The surface this antibody covers is mostly helical, with short stretches of loop at its edges. Lysines, arginines and glutamates lie among leucines, an isoleucine and a phenylalanine, so it offers both charged partners and greasy patches. It belongs to mitochondrial 3-hydroxyisobutyryl-CoA hydrolase from Meloidogyne, and the sequence here may be just one domain of the enzyme.

Target sequence: MSPTSLKITFRQILLGKKLKFSEVFPIEFRLSQRFICDHDFHEGCRAILIDKDKNPKWQPSTLKEVSESKVEYYFSKFDEVEKELIV

Starting antibody Fv: VH: QVQLQQSGAELAKPGASVNLSCKASGYTFTSNRMHWVKQRPGQGLEWIGYIFPYFGLISYNQQFKDKATLTADKSSSTAYMQLSRLTYEDSSVYYCAREFSDFDTDDLYIDVWGTGTTVTVSS VL: DVLMTQIPLSLPVSLGDQASISCRSSQNLVDEDLGNLLEWYLQKPGQSPKLLIYKASNRASGVPDRFSGSGSGTDFTLKISRVEAEDLGVYYCFQSVYIPYTFGSGTKLEIK

Predicted starting complex, target first:
């Protein structure tokens, strides 16, 4: 599992303790939309499904290299450009 | 100690906009919802909405959806409410109020209120 | 919208009296996970509201034990066993189960 996906998943579990039921779907939608656009989603598909080398090249390659601002981006509100792309 | 410092009184003309601020201290601003409440002179309390600052999630009372715009600045621990297209009916005291939540104990309630900002709309 | 009906609207008392304030909601206020999301606030003249009771019956920190809340579902009561001068003001019930969240119309506790 990619370092980015690991950090996002741990943050989601921690933050989920504070969410009201009505707030869960918007957050999960933000995560899914951003994850499918991430390098590591496409690299995982390449390594497992396409090239089948089972040797994904994650970017970043370590947990330390996943910035806090990248994690916060995943959970943040969509900006106007992102809203255009989703609809 | 949890404190909410609200901006000073506003005097505005009909049709104008005002921006109210609520600076939080003594707790983790980003992980607690901030509510806004209106009170007209001599009248009761009306819930306007809340913002959850970490996520930028906002919930509005539909009656205020076209009147109020809620935002938060995480770096300064400050919540904002902009009131637009002011009318005399917007003359009120506006409170910010913090929601405490602890889902380990199933506790959720508004516990700390700001001192309020008086908005007066006058020609 | 959930209508929160408070009775009485005005409650004149003598110091030392017991006071009782009723709040009735137009909808059942039990949240499946969190219980009765019904709060009581006191607003003293010229001040912000202050929390007294949360989840219908739990006293907030620093609230004297002469205040007690009870009730569930649609019918809730706030009682003050012996009214003191510092208890005068307007009492509001509040529900946070259904959006928009709504306050009761208020009950003014005042000296006879």
């Amino acid at each position: 599992m990619s370092p980015t996906s690991l950090k996002i998943t741990f943050r989601q579990i921690l933050l989920g303790k504070k969410l009201k039921f009505s707030e869960v779907f918007p957050i999960e939608f933000r995560l899914s939309q951003r994850f499918i656009c991430d390098h590591d989603f496409h690299e995982g598909c390449r390594a497992i499904l396409i090239d089948k080398d089972k040797n994904p090249k994650w970017q970043p390659s370590t947990l330390k290299e996943v910035s806090e601002s990248k994690v916060e981006y995943y959970f943040s509100k969509f900006d106007e450009v992102e809203k255009e792309l989703i609809v | 100690q949890v404190q909410l410092q609200q901006s000073g009184a506003e005097l505005a003309k009909p049709g104008a906009s005002v921006n109210l601020s609520c600076k939080a201290s003594g707790y983790t601003f980003t992980s607690n919802r901030m509510h806004w409440v209106k009170q007209r002179p001599g009248q009761g309390l009306e819930w306007i909405g809340y913002i959850f600052p970490y996520f930028g999630l906002i919930s509005y009372n539909q009656q205020f959806k076209d009147k109020a715009t809620l935002t938060a600045d995480k770096s300064s621990s400050t919540a904002y409410m902009q009131l637009s297209r002011l009318t005399y009916e917007d003359s009120s005291v506006y409170y910010c109020a913090r929601e405490f939540s602890d889902f380990d104990t199933d506790d959720l309630y508004i516990d700390v209120w700001g001192t309020g900002t008086t908005v007066t709309v006058s020609s | 919208d959930v209508l929160m009906t408070q009775i009485p609207l005005s409650l004149p008392v003598s110091l030392g009296d017991q006071a009782s304030i009723s709040c009735r909601s137009s909808q059942n206020l039990v949240d499946e996970d969190l219980g009765n999301l019904l709060e009581w606030y006191l607003q003293k003249p010229g001040q912000s509201p202050k929390l007294l009771i949360y989840k219908a019956s739990n006293r907030a920190s620093g609230v004297p034990d002469r205040f007690s809340g009870s009730g569930s579902g649609t019918d809730f009561t706030l009682k003050i066993s012996r009214v003191e001068a510092e208890d005068l003001g307007v009492y509001y019930c509040f529900q946070s189960v259904y959006i928009p969240y709504t306050f009761g119309s208020g009950t003014k506790l005042e000296i006879k």

Heavy-chain residues carry the prefix H:, light-chain residues carry L:, and target residues have no prefix. Numbering runs sequentially along each chain and follows no antibody scheme. Every structure and binding effect described here comes from computation, not from experiment. Each trial changes the running best, initially the starting design, and is compared with it.

## Trial 1: Around Glu23

What do H:Y50H, H:F52V and H:L57Y do in CDR-H2? Predicted binding is far weaker, and the variant cannot be placed reliably on the target. In the running best, H:Tyr50 hydrogen-bonds to Glu23, H:Phe52 grazes the surface, and H:Leu57 rests against Glu23, Pro26 and Ile27. Histidine may be too short to keep the hydrogen bond, or tyrosine too bulky for the leucine's spot, but without a dependable structure these remain guesses.

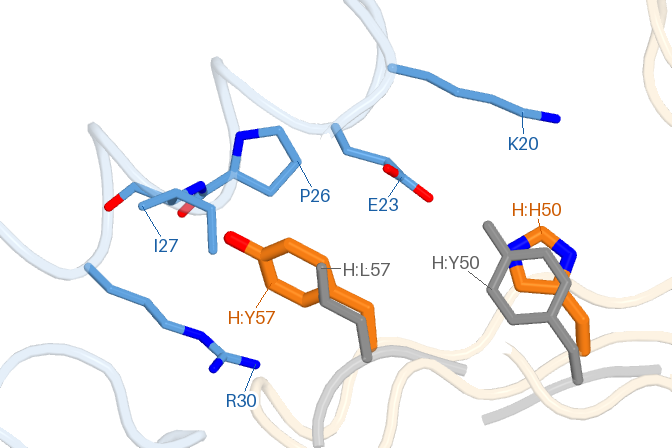
H:L57Y and H:Y50H near Glu23, Pro26 and Ile27, with old side chains in gray, new ones in orange and target residues in blue. In every panel, a dashed line is a polar contact in that particular model; some don't hold up in repeat predictions, and the text doesn't count them.

## Trial 2: Aromatics and an amide

How does the complex respond to H:F55W, H:L57Q and H:F103Y? The modelled interface deteriorates sharply, leaving no trustworthy arrangement. H:Phe55 normally lies among Leu15, Leu19, Ile27 and Phe75, while H:Phe103 leans on Lys17. Tryptophan could crowd that hydrophobic patch, and glutamine brings a polar group to the leucine's place beside Pro26 and Ile27. The effects cannot be separated.

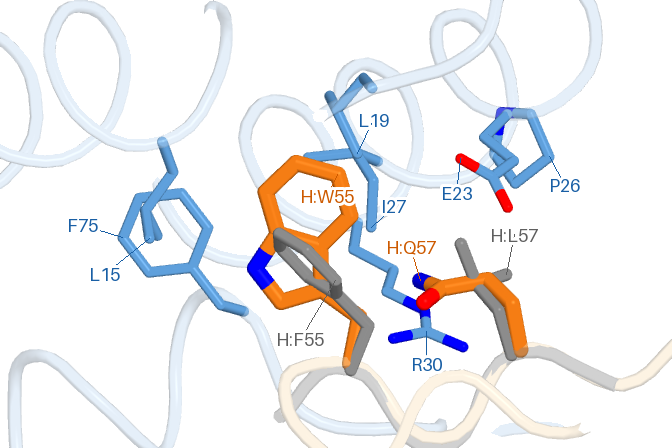
H:F55W and H:L57Q laid onto the earlier design's pose, near Leu15, Pro26, Ile27 and Phe75.

## Trial 3: Shifting charges

What follows from H:R33Y, H:L57D and H:I58W? The set is computed to be strongly unfavorable, and no clear binding mode emerges. H:Arg33, in CDR-H1, forms a salt bridge with Glu23 and hydrogen-bonds to the backbone of Lys18, despite lying against the like-charged Lys20. Tyrosine cannot supply that salt bridge, and aspartate at H:57 would put a negative charge near Glu23. H:Ile58 only brushes Lys77.

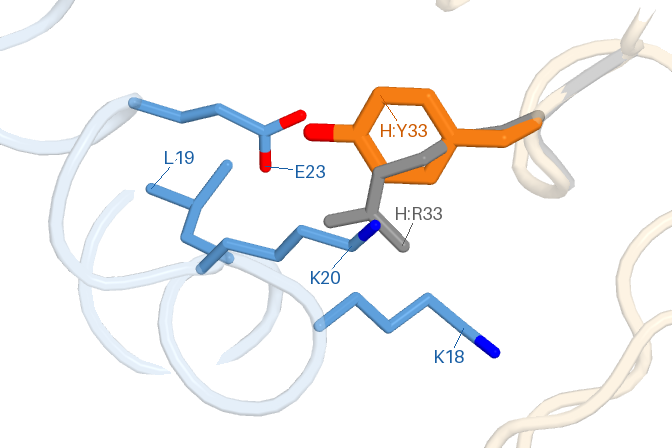
H:R33Y laid onto the earlier design's pose, beside Lys18, Lys20 and Glu23.

## Trial 4: Acids near the lysines

Where do H:S31D and H:L108E take the design? Predicted binding is about the same, and neither change is kept. H:Asp31 skims Lys18, as the serine did. H:Glu108 replaces the leucine's nonpolar contact with Lys20 by a salt bridge, but L:Tyr101 loses its hydrogen bond to that lysine. The gain and loss may simply cancel.

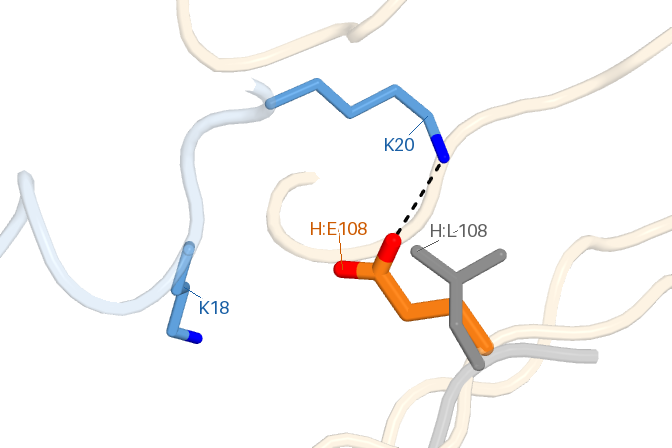
H:L108E with Lys18 and Lys20.

## Trial 5: Light-chain rings

What happens with L:V30Y and L:Y101F? They are predicted to destabilize the complex severely, and its geometry becomes uncertain. L:Val30 has no lasting contact with the target, whereas L:Tyr101, in CDR-L3, hydrogen-bonds to Lys20. Phenylalanine lacks the hydroxyl for this. Yet that bond also vanishes in trial 4 at no net cost, so the missing hydroxyl may not be the whole explanation.

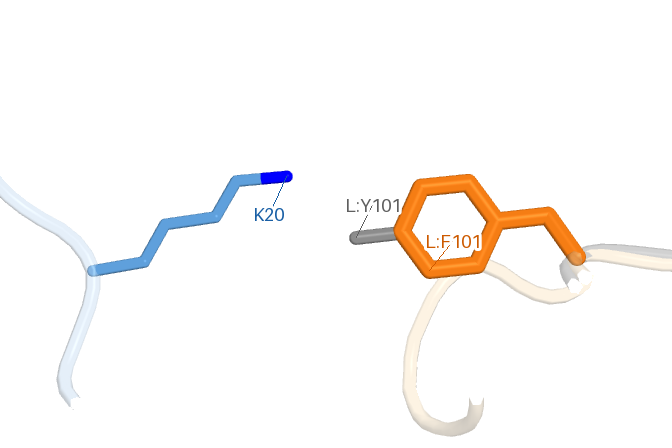
L:Y101F laid onto the earlier design's pose, next to Lys20.

## Trial 6: Moving bulk within CDR-H2

How do H:F52W and H:Y54M fare? Predicted binding is much weaker, with no convincing fit to the target. H:Tyr54 uses both parts of its side chain, hydrogen-bonding to Arg11 while nestling against Leu15, Glu72 and Phe75. Methionine offers neither the hydroxyl nor the flat ring, a plausible cost, though the larger residue at H:52 could also contribute.

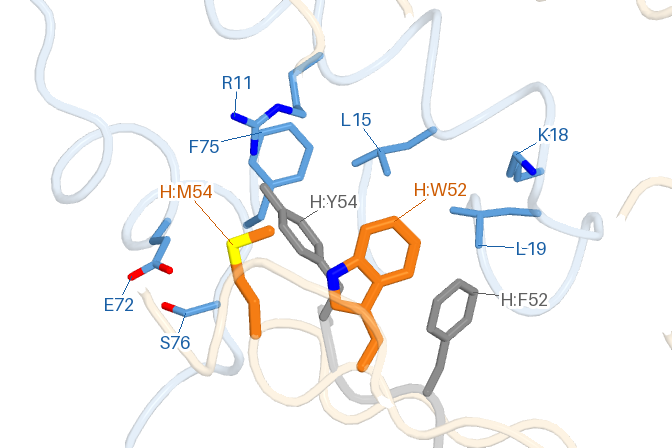
H:Y54M and H:F52W near Arg11, Leu15, Glu72 and Phe75.

## Trial 7: The first loop of each chain

What comes of pairing H:S31D with L:L34F? The modelled interface improves, and this becomes the running best. L:Leu34 had no steady partner, but the phenylalanine reaches Lys18, Leu19 and Lys20. Lysine has a long hydrocarbon stem that a ring can lie against. H:Asp31 now makes a backbone hydrogen bond with Lys18, H:Ser101 settles against the same lysine, and H:Phe103 shifts from Lys17 toward Leu14. The new ring is an appealing explanation, but neither change is tested alone.

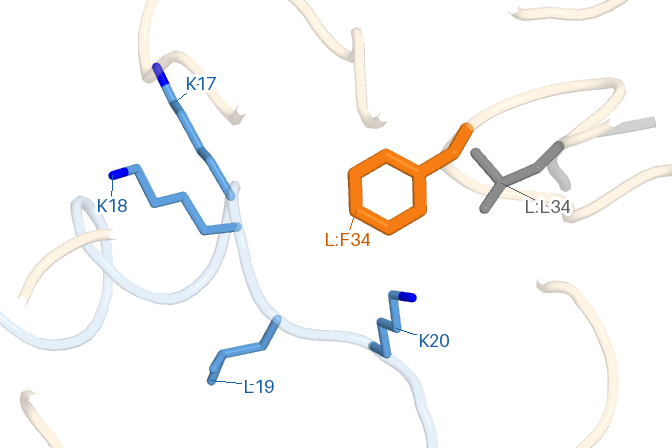
L:L34F beside Lys18, Leu19 and Lys20.

## Trial 8: Polar side chains for rings

What is the effect of H:Y50N, H:F52R and L:F34Q? Together they are computed to be highly unfavorable, and the model cannot settle on a placement. Asparagine is probably too short to reproduce the hydrogen bond from H:Tyr50 to Glu23. Arginine adds positive charge near a lysine-rich stretch, and glutamine gives up the ring that covers Lys18, Leu19 and Lys20.

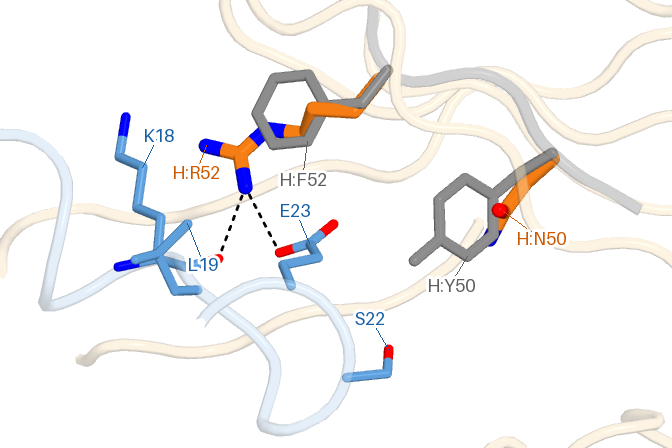
H:F52R and H:Y50N near Lys18, Leu19 and Glu23.

## Trial 9: Smaller side chains

What happens when H:F55T and H:F103A remove two phenylalanines? Predicted binding is stronger, and both changes are carried forward. H:Thr55 keeps the contact with Ile27 and the backbone hydrogen bond with Arg30, but lets go of Leu15, Leu19 and Phe75. H:Ala103 touches Lys17, where the ring had met Leu14, Leu15 and Lys18. Meanwhile H:Phe52 comes to rest on Leu15, and H:Tyr50 on Lys20. Less bulk may let these neighbors seat more closely.

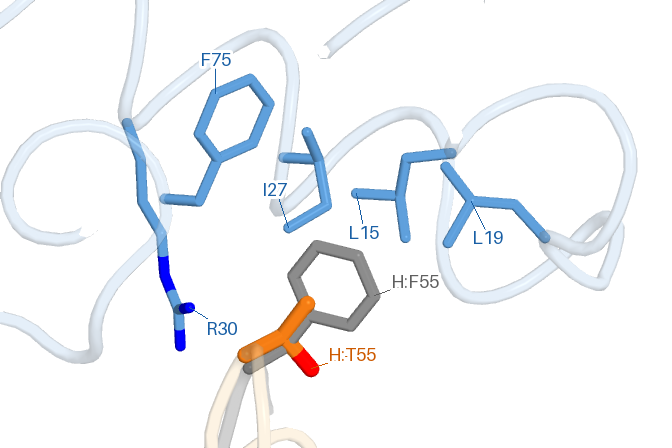
H:F55T with Leu15, Leu19, Ile27, Arg30 and Phe75.

## Trial 10: Either side of Lys20

How does the design take H:R33F and L:Y101P? The modelled interface deteriorates badly, and no reliable complex is found. Phenylalanine removes the like-charge pairing of H:Arg33 with Lys20, but also the arginine's bonds to Glu23 and the Lys18 backbone. Proline cannot replace the hydrogen bond from L:Tyr101 to Lys20 and may reshape CDR-L3.

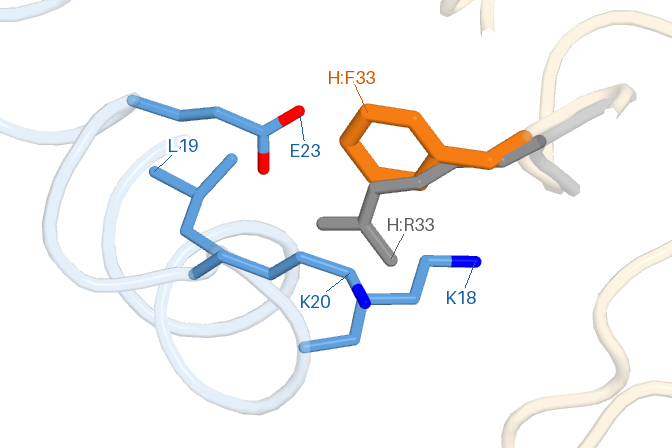
H:R33F laid onto the earlier design's pose, beside Lys18, Lys20 and Glu23.

## Trial 11: Longer reach

What do H:Y54W and H:S101Q bring? Predicted binding is far weaker. The tryptophan lies against Arg11 and Leu15, but loses the tyrosine's hydrogen bond to Arg11 and its contacts with Glu72 and Phe75. H:Gln101 trades the serine's contact with Lys18 for a hydrogen bond to the Lys17 backbone. Elsewhere, H:Asp31 loses its bond to Lys18 and H:Tyr50 leaves Lys20. New contacts from H:Phe52 and H:Thr55 apparently do not compensate.

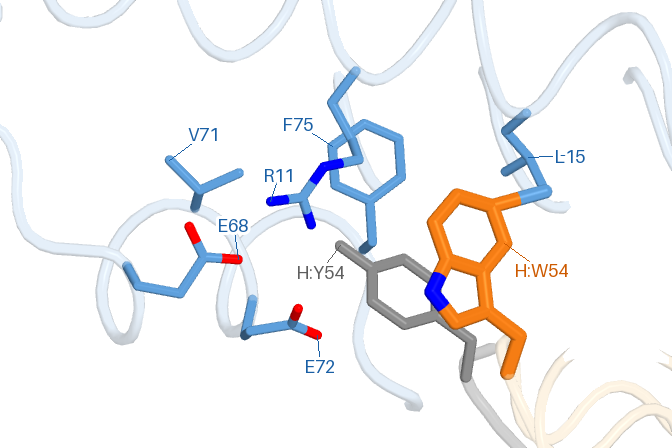
H:Y54W with Arg11, Leu15, Glu72 and Phe75.

## Trial 12: Methionine, proline and glutamate

What results from H:F52M, H:T55P and L:F34E? The combination is computed to be unfavorable. Proline keeps the backbone bond with Arg30 and adds contact with Leu15 and Phe75, but H:Met52 and H:Tyr54 both lose their hold on Leu15. L:Glu34 finds no steady partner despite the nearby lysines, and H:Asp31 exchanges its backbone bond with Lys18 for a salt bridge. The loss of aromatic contact may outweigh the gains.

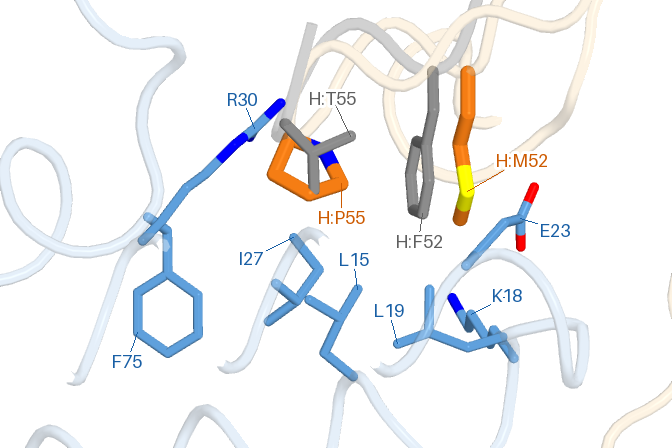
H:T55P and H:F52M near Leu15, Ile27, Arg30 and Phe75.

## Trial 13: Heavy-chain neighbors

How do H:R33N, H:Y50F and H:F52L play out? They are predicted to destabilize the complex greatly, leaving its structure in doubt. Asparagine lacks the arginine's charge and reach, and phenylalanine lacks the tyrosine's hydroxyl, so Glu23 would lose both its salt bridge and its hydrogen bond. Leucine also replaces the ring resting on Leu15.

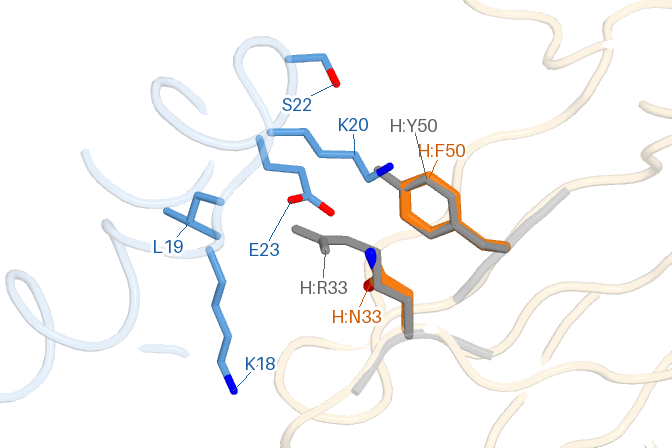
H:R33N and H:Y50F laid onto the earlier design's pose, near Lys18, Lys20 and Glu23.

## Trial 14: Bases for tyrosines

What about H:Y50R and L:Y101K? Predicted binding is much weaker, and the antibody has no well-defined position. Arginine could in principle pair with Glu23, but both replaced tyrosines contact Lys20, and H:Arg33 is already close by. Adding more positive charge there probably causes repulsion.

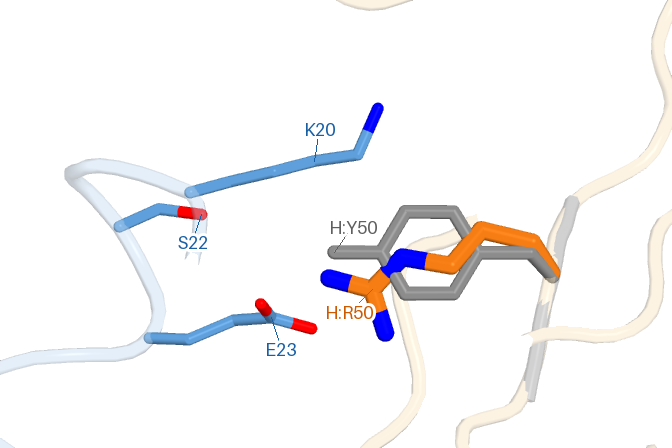
H:Y50R laid onto the earlier design's pose, beside Lys20 and Glu23.

## Trial 15: An acid and larger rings

Where do H:L57E, H:S101Y and L:F34W lead? The modelled interface deteriorates. H:Glu57 forms a salt bridge with Arg30 but gives up the leucine's contact with Ile27, and H:Tyr50 loses its grip on Glu23. H:Tyr101 spans Lys17 and Lys18, while L:Trp34 only skims the residues its predecessor lay against. The new salt bridge seems too little to offset the losses.

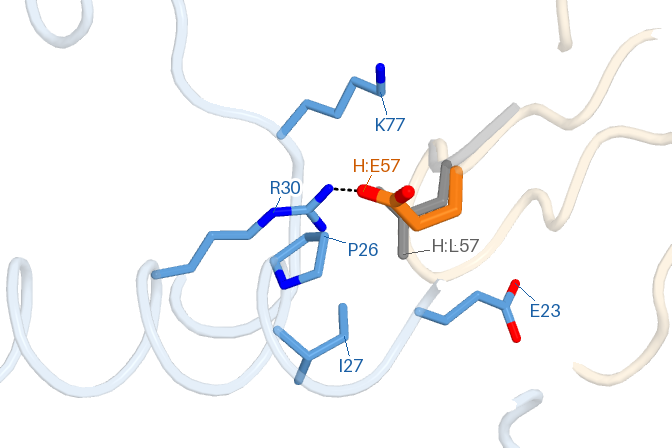
H:L57E with Glu23, Pro26, Ile27 and Arg30.

## Trial 16: Beside Lys17 and Lys18

What difference do H:A103P and L:F34N make? Predicted binding is essentially unchanged, so the running best stays. Neither new residue keeps a steady contact, losing Lys17 at H:103 and Lys18 and Leu19 at L:34. H:Phe52 gains contact with Lys18, which may compensate. The ring at L:34 therefore looks dispensable in this setting.

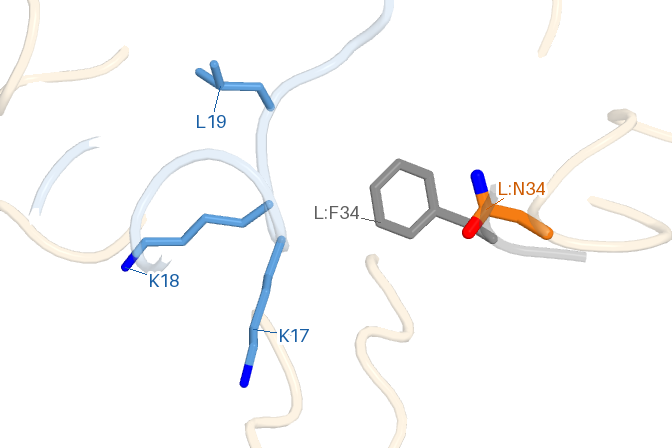
L:F34N near Lys17, Lys18 and Leu19.

## Trial 17: The third loop of each chain

What do H:D102E, L:Y98H and L:Y101E do together? They are predicted to stabilize the complex, and all are kept. L:Glu101 turns the tyrosine's hydrogen bond with Lys20 into a salt bridge. H:Glu102 just grazes Lys18, and L:His98, like the tyrosine before it, makes no lasting contact. H:Ala103 also gains contact with Leu14, and H:Leu108 with Lys20. The salt bridge is the likeliest contributor, although no variant isolates it.

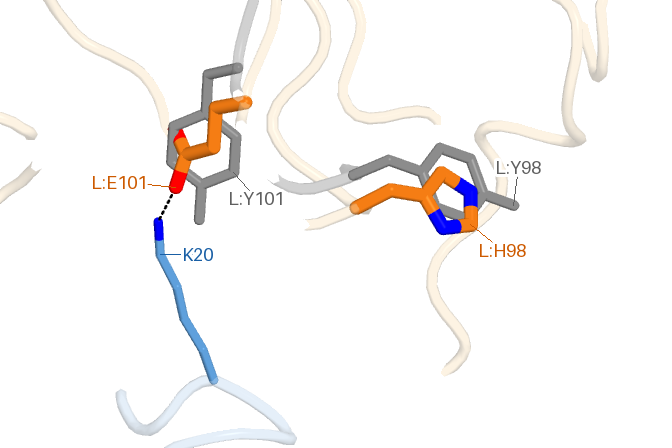
L:Y101E and L:Y98H with Lys20.

## What this surface asks of a binder

The design from trial 17 is the best overall, with a confidently modelled interface and far stronger predicted binding than the start. It carries H:S31D, H:F55T, H:D102E, H:F103A, L:L34F, L:Y98H and L:Y101E.

Final antibody Fv: VH: QVQLQQSGAELAKPGASVNLSCKASGYTFTDNRMHWVKQRPGQGLEWIGYIFPYTGLISYNQQFKDKATLTADKSSSTAYMQLSRLTYEDSSVYYCAREFSEADTDDLYIDVWGTGTTVTVSS VL: DVLMTQIPLSLPVSLGDQASISCRSSQNLVDEDFGNLLEWYLQKPGQSPKLLIYKASNRASGVPDRFSGSGSGTDFTLKISRVEAEDLGVYYCFQSVHIPETFGSGTKLEIK

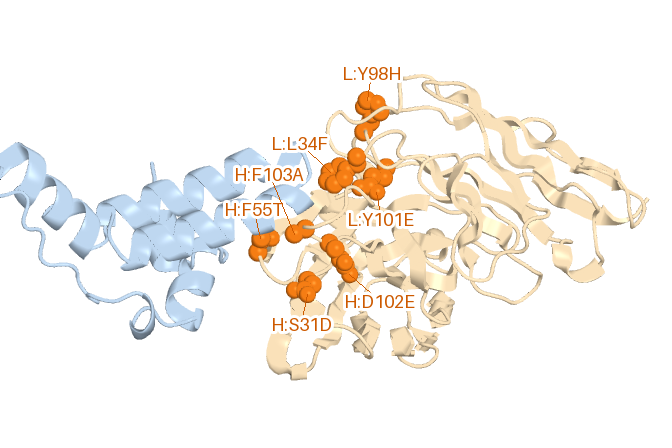
The final complex, with the target in pale blue, the binder in pale orange and side chains that differ from the start as orange spheres.

The predictions favor a polar network around Lys20 and Glu23. Lys20 takes acidic partners, H:Glu99 and L:Glu101, with H:Leu108 alongside. Glu23 pairs with the long, basic H:Arg33 and the hydroxyl of H:Tyr50. Nearby, H:Tyr54 supplies a hydroxyl for Arg11 and a ring for Leu15, Glu72 and Phe75, while H:Phe52 covers Leu15 and the nonpolar H:Leu57 covers Pro26 and Ile27. Every variant replacing H:33, H:50, H:52, H:54 or H:57 has weaker predicted binding, though always with other changes present.

Small side chains suit H:55 and H:103 when introduced together, with the backbone bond from H:55 to Arg30 preserved. Around Lys18, the favored design uses H:Asp31, H:Ser101 and L:Phe34, although that ring appears optional. The predictions argue against adding positive charge near Lys20, stripping Glu23 of its partners, putting tryptophan into CDR-H2, or accepting a new salt bridge at the expense of existing contacts.